The target is Csm2, a bacterial CRISPR system Cms protein: MNLQRQAAGQGHRGGRPAFEPPTEEEIRRIVVEGDPLTLVQVAERVGRDLARPGDNPRSPDALATSQIRSVFGKVRELDMHVRTAAAAVRELDQETYRELQLLRPKLAYQAARATGRGVQWLKQTLDPAIQLVERDRQRFRHFVDFFEAILAYHKAYGGQ

The starting design is a 68-residue minibinder: YTEKAAVAMAKYVADLLLSAEERGDSPEEFLETLREQFSDEDLAWMASNGRLLVRLMRDYIREKEAQQ

A model of the two together, with the target as the first chain:
Amino acid sequence: MNLQRQAAGQGHRGGRPAFEPPTEEEIRRIVVEGDPLTLVQVAERVGRDLARPGDNPRSPDALATSQIRSVFGKVRELDMHVRTAAAAVRELDQETYRELQLLRPKLAYQAARATGRGVQWLKQTLDPAIQLVERDRQRFRHFVDFFEAILAYHKAYGGQ
Amino acid sequence: YTEKAAVAMAKYVADLLLSAEERGDSPEEFLETLREQFSDEDLAWMASNGRLLVRLMRDYIREKEAQQ
């Protein structure tokens, strides 16, 4: 027997929701385990839904990359910094850890001022991913790959 | 500006300030951080609403300290 709530939800007509958030398990596979298949599958789904929520490329809820340009810029800056650390270093330094955690209130602020749901959906996706990085250098790499893949698919699906 | 947006701004500015103080940033470096993170419109709002902004930031910091 499938889950009660999921069975009840099968009465819905018209297809999938405008945005299907990643599950906790999907996020863990991406960030903790570094699973490339889950990465590609989830990033494509999220990127597509952000570009065309409900298969509607004109949706007012679609994410515009101008709304999160500074978040992306900060992630790239942190990534460049982490790449300079010696190969034996396994953890993020204190400054990198601090700036990574500051992305969370930054996303909250951007979502609160945004029109439409796109930034909130991105925040919903990235918050648990950031938490699972902790101070782990490899997990940070997996998070960066995930974020960049989401944006690449967003563009591929016609996102502005 | 909505109240929700103002509260979220205050929390973010407070977190930026606490981080800048921990790093030992100069006032000039902190100002540059604000220019990078906020639009001219947001910065103008901060200038015009400084007392409200400070109150919201103080409330947030007190809330964080209570959670230790």

The site is a helical surface of Csm2 running from Gln94 to Arg113. It combines positively charged Arg98, Lys106 and Arg113 with packing surfaces at Leu102, Pro105 and Tyr109, and has acidic Glu95 and Glu99 at one end. The binder lays its first helix along this surface, with further contacts from its second and third helices and the loop between them.

All structures and binding effects here are computed by modelling and evaluating interfaces, and none is measured. Each trial is compared with the reference, the best design so far, beginning with the starting design.

## Trial 1

What happens when Tyr12Trp and Asp15Phe are combined in the binder's first helix?

Prediction: The pair is expected to impair binding. In the reference, Tyr12 rests against target Pro105, Lys106 and Tyr109 and hydrogen-bonds to Lys106, while Asp15 grazes Leu102 and Pro105. The variant cannot be placed reliably. Larger side chains may crowd this patch, but their separate effects are unknown.

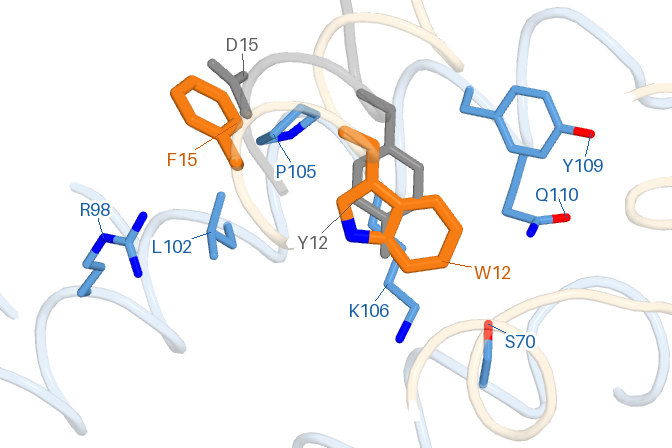
Tyr12Trp and Asp15Phe, with old side chains in gray, new ones in orange, and target residues including Leu102, Pro105, Lys106 and Tyr109 in blue. Only one of the repeated predictions is pictured each time, with dashes for its possible hydrogen bonds; the discussion ignores those that don't recur across predictions.

## Trial 2

How does the binder fare with Tyr12Ser and Glu22Tyr?

Prediction: This variant is modelled to bind worse, and its position on the target is uncertain. Serine removes the ring at position 12, and tyrosine removes the charge that pairs Glu22, farther along the first helix, with target Arg98. Either loss could be responsible.

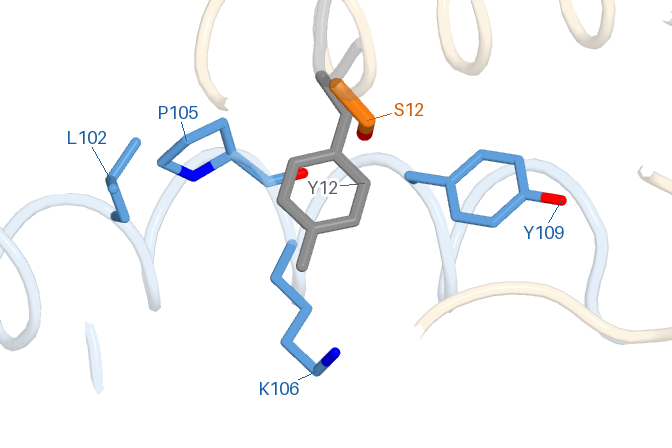
Tyr12Ser, overlaid on the reference pose beside target Pro105, Lys106 and Tyr109.

## Trial 3

What does the charge reversal Asp42Lys do in the binder's third helix?

Prediction: It is expected to destabilize the complex. Asp42 makes a hydrogen bond to target Tyr109 and a salt bridge, a pairing of opposite charges, with Arg113. No dependable structure emerges for the lysine variant, but its positive charge would plausibly repel that arginine.

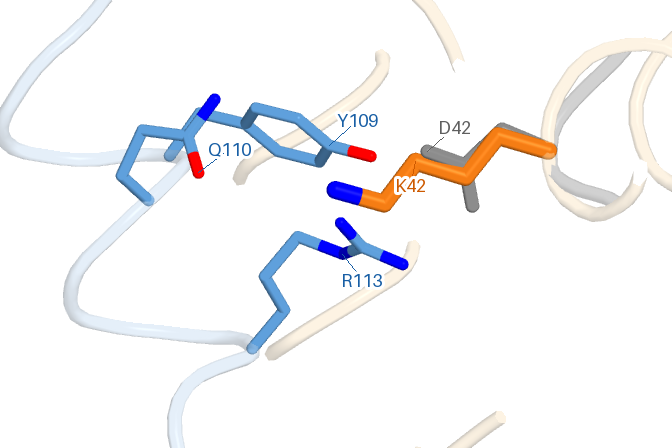
Asp42Lys, overlaid on the reference pose near target Tyr109 and Arg113.

## Trial 4

What is the effect of Tyr12Lys in the binder?

Prediction: The computed effect is harmful, and the binding geometry is unresolved. A flexible, positive side chain replaces the ring beside target Lys106, so both lost packing and charge repulsion may contribute.

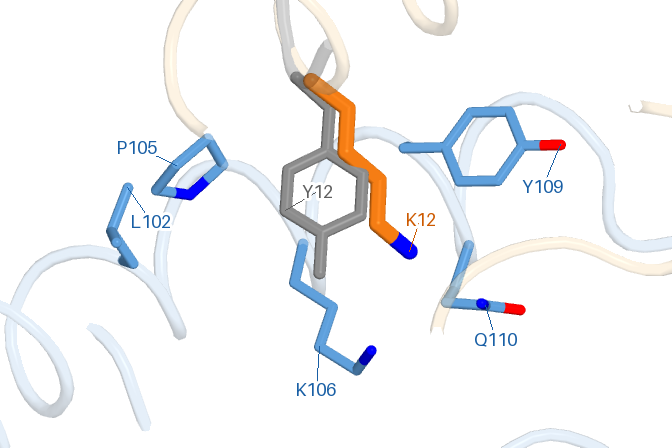
Tyr12Lys, superimposed on the reference pose with target Pro105, Lys106 and Tyr109.

## Trial 5

What about the opposite charge, Tyr12Glu?

Prediction: This mutation is also expected to impair binding. Glutamate could in principle pair with target Lys106, yet the variant finds no convincing placement. With both charges disfavored, the missing ring is the likelier explanation.

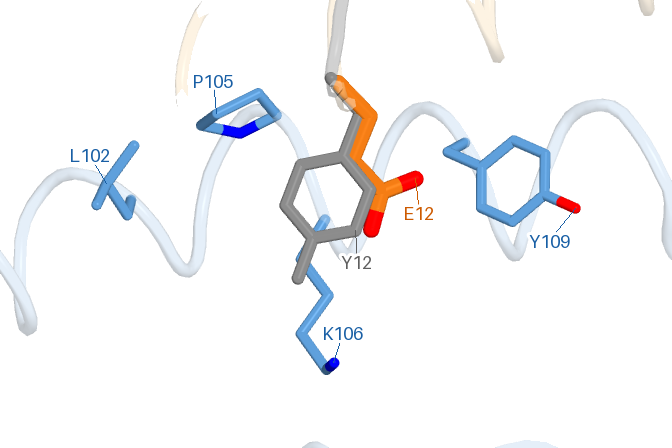
Tyr12Glu, superimposed on the reference pose with target Pro105, Lys106 and Tyr109.

## Trial 6

What follows when Tyr12Phe removes only the hydroxyl?

Prediction: The mutation is modelled to improve binding. Binder Phe12 still lies against target Pro105, Lys106 and Tyr109, though the hydrogen bond to Lys106 is gone. Binder Asp42 also gains packing against Tyr109. The ring therefore seems to matter more than the hydroxyl, and this variant becomes the reference.

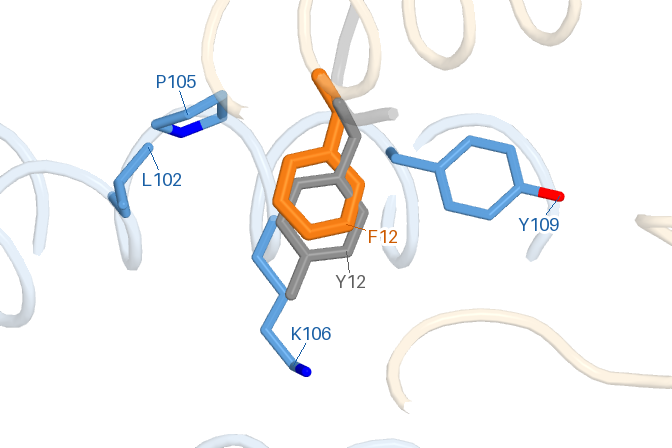
Tyr12Phe among target Leu102, Pro105, Lys106 and Tyr109.

## Trial 7

How does Asp42Tyr affect the binder?

Prediction: It is expected to destabilize the complex greatly. The reference aspartate both touches and hydrogen-bonds to target Tyr109 while pairing with Arg113. A bulky, neutral tyrosine cannot keep that salt bridge, a likely cost, although the variant has no reliable pose to inspect.

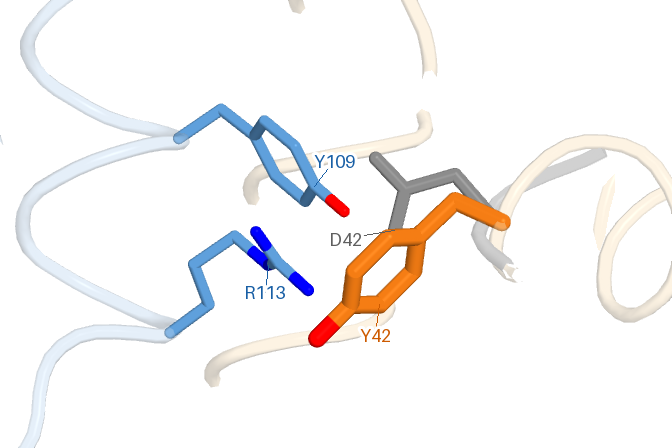
Asp42Tyr, laid onto the reference pose beside target Tyr109 and Arg113.

## Trial 8

And Asp42Ile at the same position?

Prediction: Modelled binding is again far worse, with no clear placement. Isoleucine can neither hydrogen-bond through its side chain to target Tyr109 nor pair with Arg113. Together, the lysine, tyrosine and isoleucine variants suggest that this spot suits a small acidic residue.

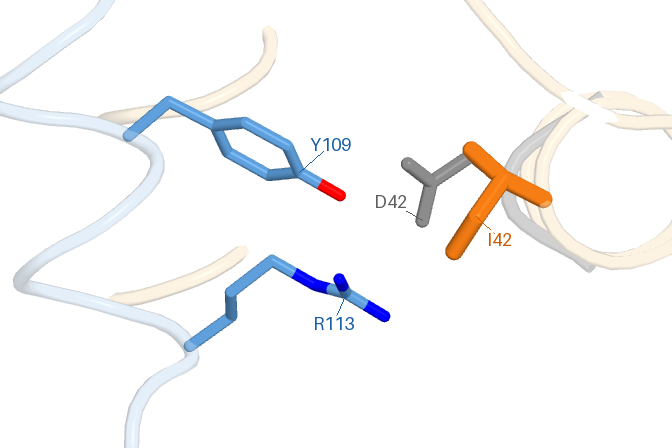
Asp42Ile, laid onto the reference pose beside target Tyr109 and Arg113.

## Trial 9

What does Glu41Asp do next door in the binder's third helix?

Prediction: It is expected to be harmless, leaving binding about the same. Glu41 forms a salt bridge with target Arg113, whereas the shorter aspartate holds no consistent contact. Binder Leu16 also loses its packing against target Leu102. These contacts appear dispensable here, and the reference keeps Glu41.

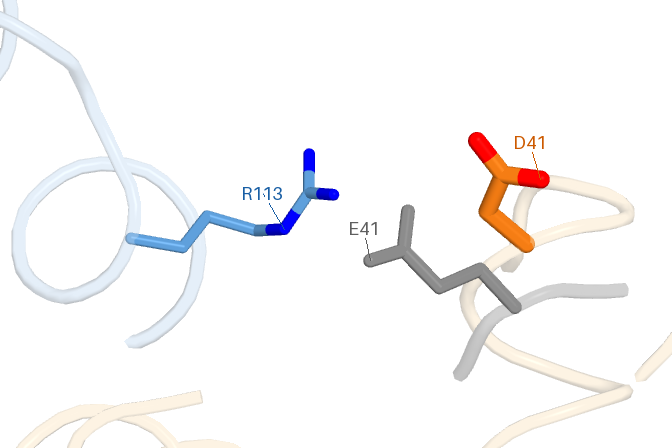
Glu41Asp shown with target Arg113.

## Trial 10

What comes of Phe38His, in the loop after the binder's second helix?

Prediction: The computed effect is very harmful. Phe38 leans against target Tyr109 in the reference. Histidine is smaller and more polar and may replace that contact poorly, though the variant's arrangement is too uncertain to tell.

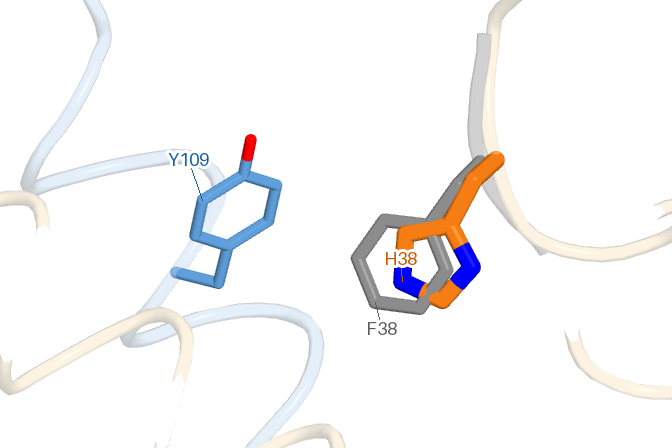
Phe38His, overlaid on the reference pose next to target Tyr109.

## Trial 11

How do Tyr1Met and Asp15Glu act together in the binder?

Prediction: They are expected to improve binding greatly. At the start of the chain, Tyr1 brushes target Tyr109 and Arg113, while Met1 brushes only Tyr109. Either acid at position 15 sits against target Pro105, and binder Glu41 loses its salt bridge to Arg113. These contacts do not explain the gain, and neither mutation can be credited alone. Both enter the reference.

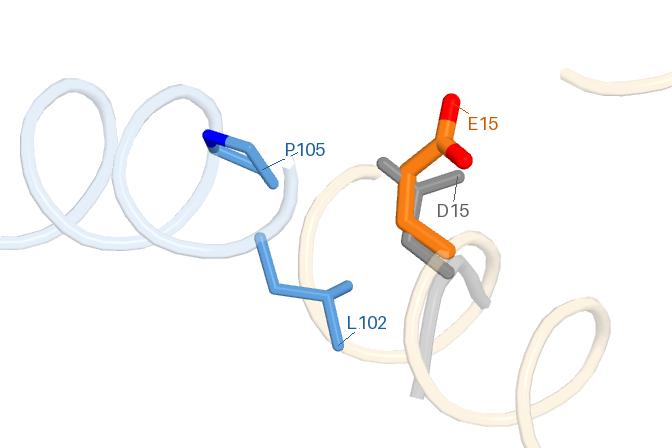
Asp15Glu beside target Leu102 and Pro105.

## Trial 12

What happens to the binder with Phe38Arg?

Prediction: The complex is expected to be strongly destabilized, and no trustworthy pose emerges. Arginine removes the ring that meets target Tyr109 and brings positive charge to an already basic site. As with histidine, losing a nonpolar contact is a plausible cause.

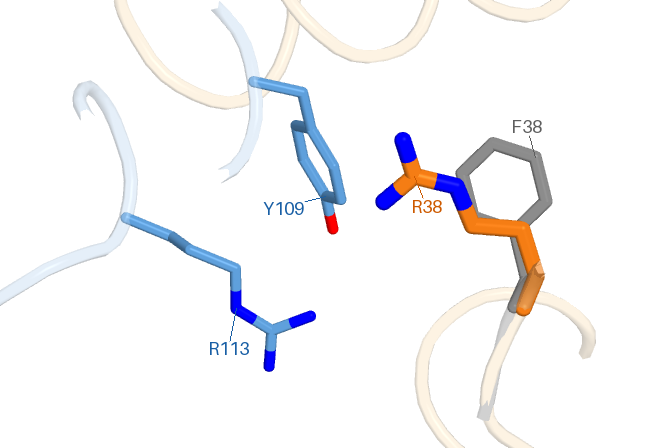
Phe38Arg, overlaid on the reference pose with target Tyr109 and Arg113.

## Trial 13

What if Phe12Tyr restores the binder's original residue?

Prediction: Computed binding is essentially unchanged, and Phe12 stays. Both rings contact target Pro105, Lys106 and Tyr109, and this time tyrosine makes no hydrogen bond to Lys106. Phenylalanine's earlier advantage seems to depend on the surrounding sequence.

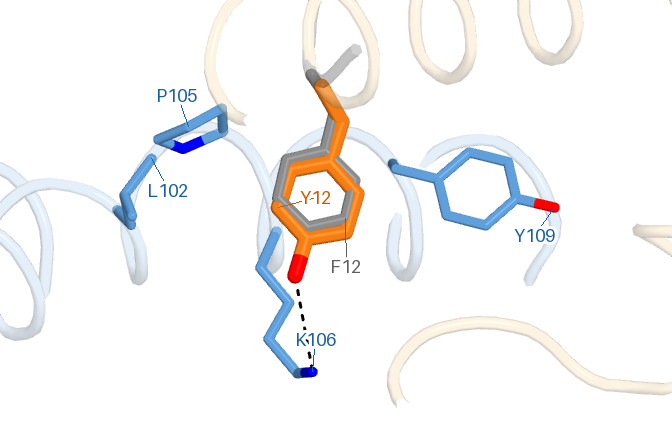
Phe12Tyr among target Pro105, Lys106 and Tyr109.

## Trial 14

What does Gln37Asn do in the binder's second helix?

Prediction: It is expected to stabilize the complex. Both amides hydrogen-bond to target Lys106, so the contacts alone do not explain the difference. The shorter side chain may give up less freedom on binding. Asn37 is carried into the reference.

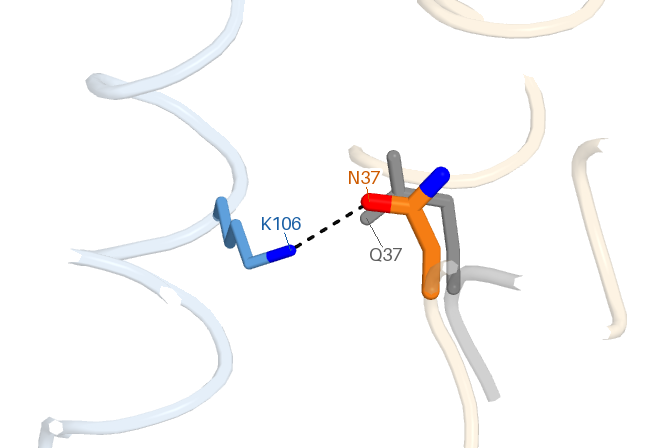
Gln37Asn beside target Lys106.

## Trial 15

How does the binder respond to Phe12Leu with Ser19Glu?

Prediction: It is modelled to bind far worse. Leu12 keeps contact with target Pro105 and Lys106 but not Tyr109. In the same helix, Glu19 still lies against target Arg98, trading serine's hydrogen bond for a salt bridge. Meanwhile, binder Glu22 loses its own bridge to Arg98, and Glu15 loses its packing on Pro105. The losses apparently outweigh the new bridge, but cannot be assigned to one mutation.

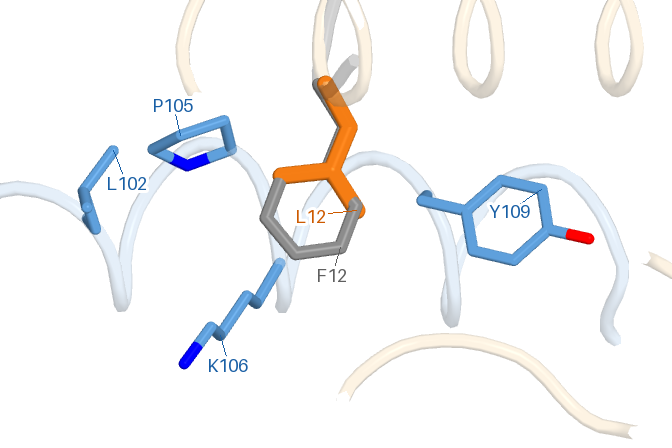
Phe12Leu with target Pro105, Lys106 and Tyr109.

## Trial 16

What is the effect of Asn37His in the binder?

Prediction: The mutation is expected to be harmful. Histidine retains the hydrogen bond to target Lys106, so no lost contact accounts for the result. Like glutamine, it is larger than asparagine and may fit less comfortably.

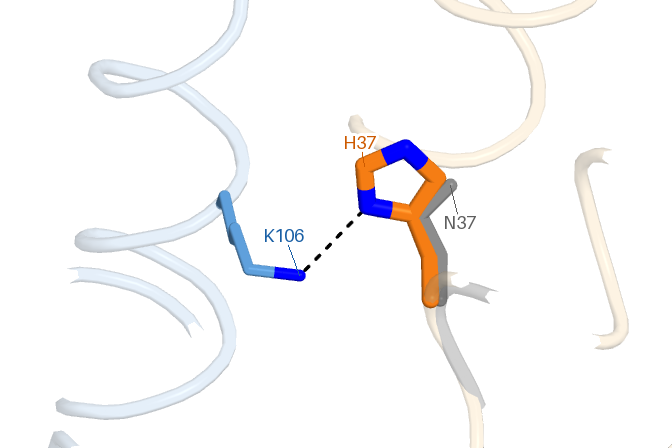
Asn37His beside target Lys106.

## Trial 17

How does Phe12Lys fare in the current reference?

Prediction: It is expected to impair binding severely, and the binder cannot be positioned with confidence. As with Tyr12Lys, the likely cost is losing the ring that spans target Pro105, Lys106 and Tyr109.

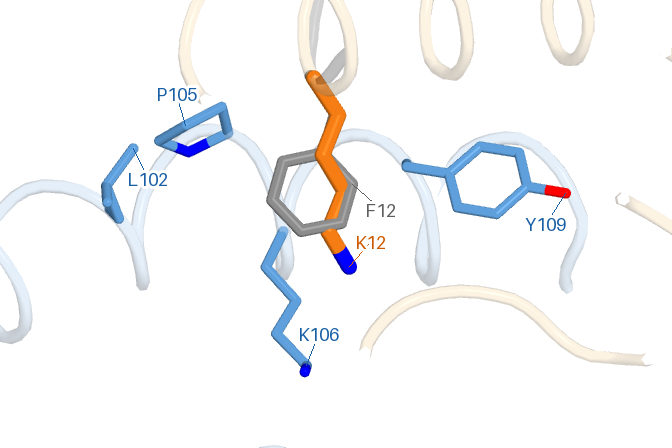
Phe12Lys, superimposed on the reference pose with target Pro105, Lys106 and Tyr109.

## Trial 18

What about a larger ring, Phe12Trp?

Prediction: This variant is modelled to bind much worse. Binder Trp12 meets target Pro105, Lys106 and Tyr109 just as phenylalanine does, leaving the drop unexplained by contact partners. The patch may accommodate a single ring better than a fused pair.

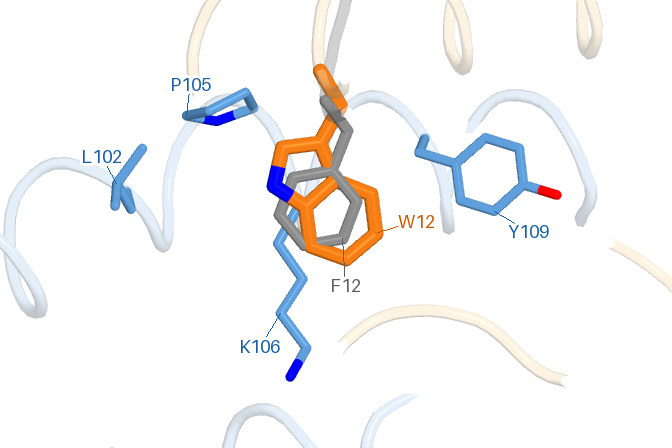
Phe12Trp among target Pro105, Lys106 and Tyr109.

## Trial 19

What results from pairing Ser19Tyr with Phe38Tyr in the binder?

Prediction: The pair is expected to destabilize the complex greatly. Tyr19 spreads over target Arg98, Glu99 and Leu102, hydrogen-bonding to Glu99 where serine bonds to Arg98. Tyr38 stays against target Tyr109. However, binder Phe12 loses its packing on Tyr109, as does Leu16 on Leu102. Added bulk may disturb the fit enough to outweigh both the new contacts and the separation of binder Arg23 from like-charged target Arg98. Neither mutation is tested alone.

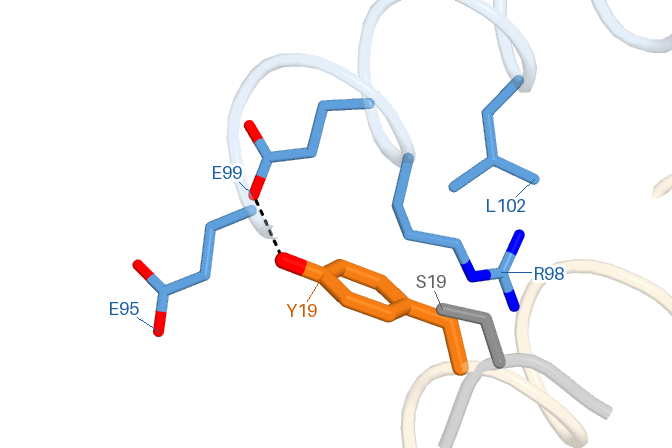
Ser19Tyr with target Glu95, Arg98, Glu99 and Leu102.

## What does this target want from a binder?

The best design is the variant from trial 14, which carries Tyr1Met, Tyr12Phe, Asp15Glu and Gln37Asn. Its interface is modelled with confidence, and it is predicted to bind far better than the starting design.

Its sequence is: MTEKAAVAMAKFVAELLLSAEERGDSPEEFLETLRENFSDEDLAWMASNGRLLVRLMRDYIREKEAQQ

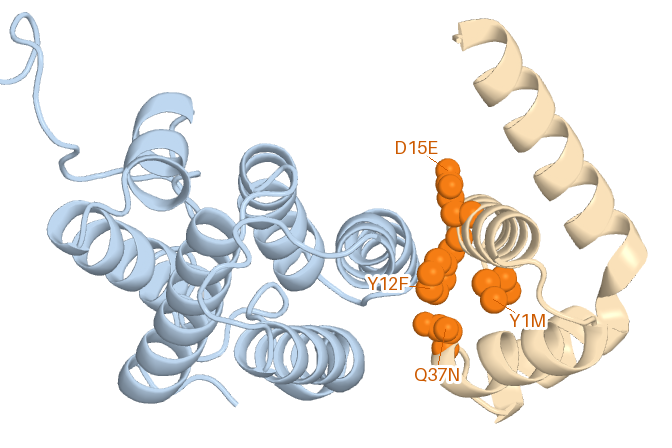
The final complex, with the target in pale blue, the binder in pale orange, and side chains that differ from the start as orange spheres.

The predictions favor close packing around target Pro105 and Tyr109. Binder position 12 does best with a single aromatic ring, with phenylalanine matching or beating tyrosine, and position 38 with phenylalanine. Binder Ala8 and Met9 also rest on Tyr109, while Lys4, Ala5 and Leu16 meet target Ala112, Arg113 and Leu102 respectively, though none of these is varied.

Around this core, the predictions favor compact polar partners for the target's basic residues: aspartate at binder position 42 for Arg113, and asparagine at 37 for Lys106. The best design also keeps Ser19 and Glu22 against target Arg98, and Arg23 against target Glu95, although no trial isolates their contributions. Binder Met1 and Glu15 are favored as a pair.

The predictions argue against a charge or tryptophan at binder position 12, histidine at 37, histidine or arginine at 38, and loss of the acid at 42. They also caution against counting on a new salt bridge or hydrogen bond when the same variant loses the packing between position 12 and target Tyr109.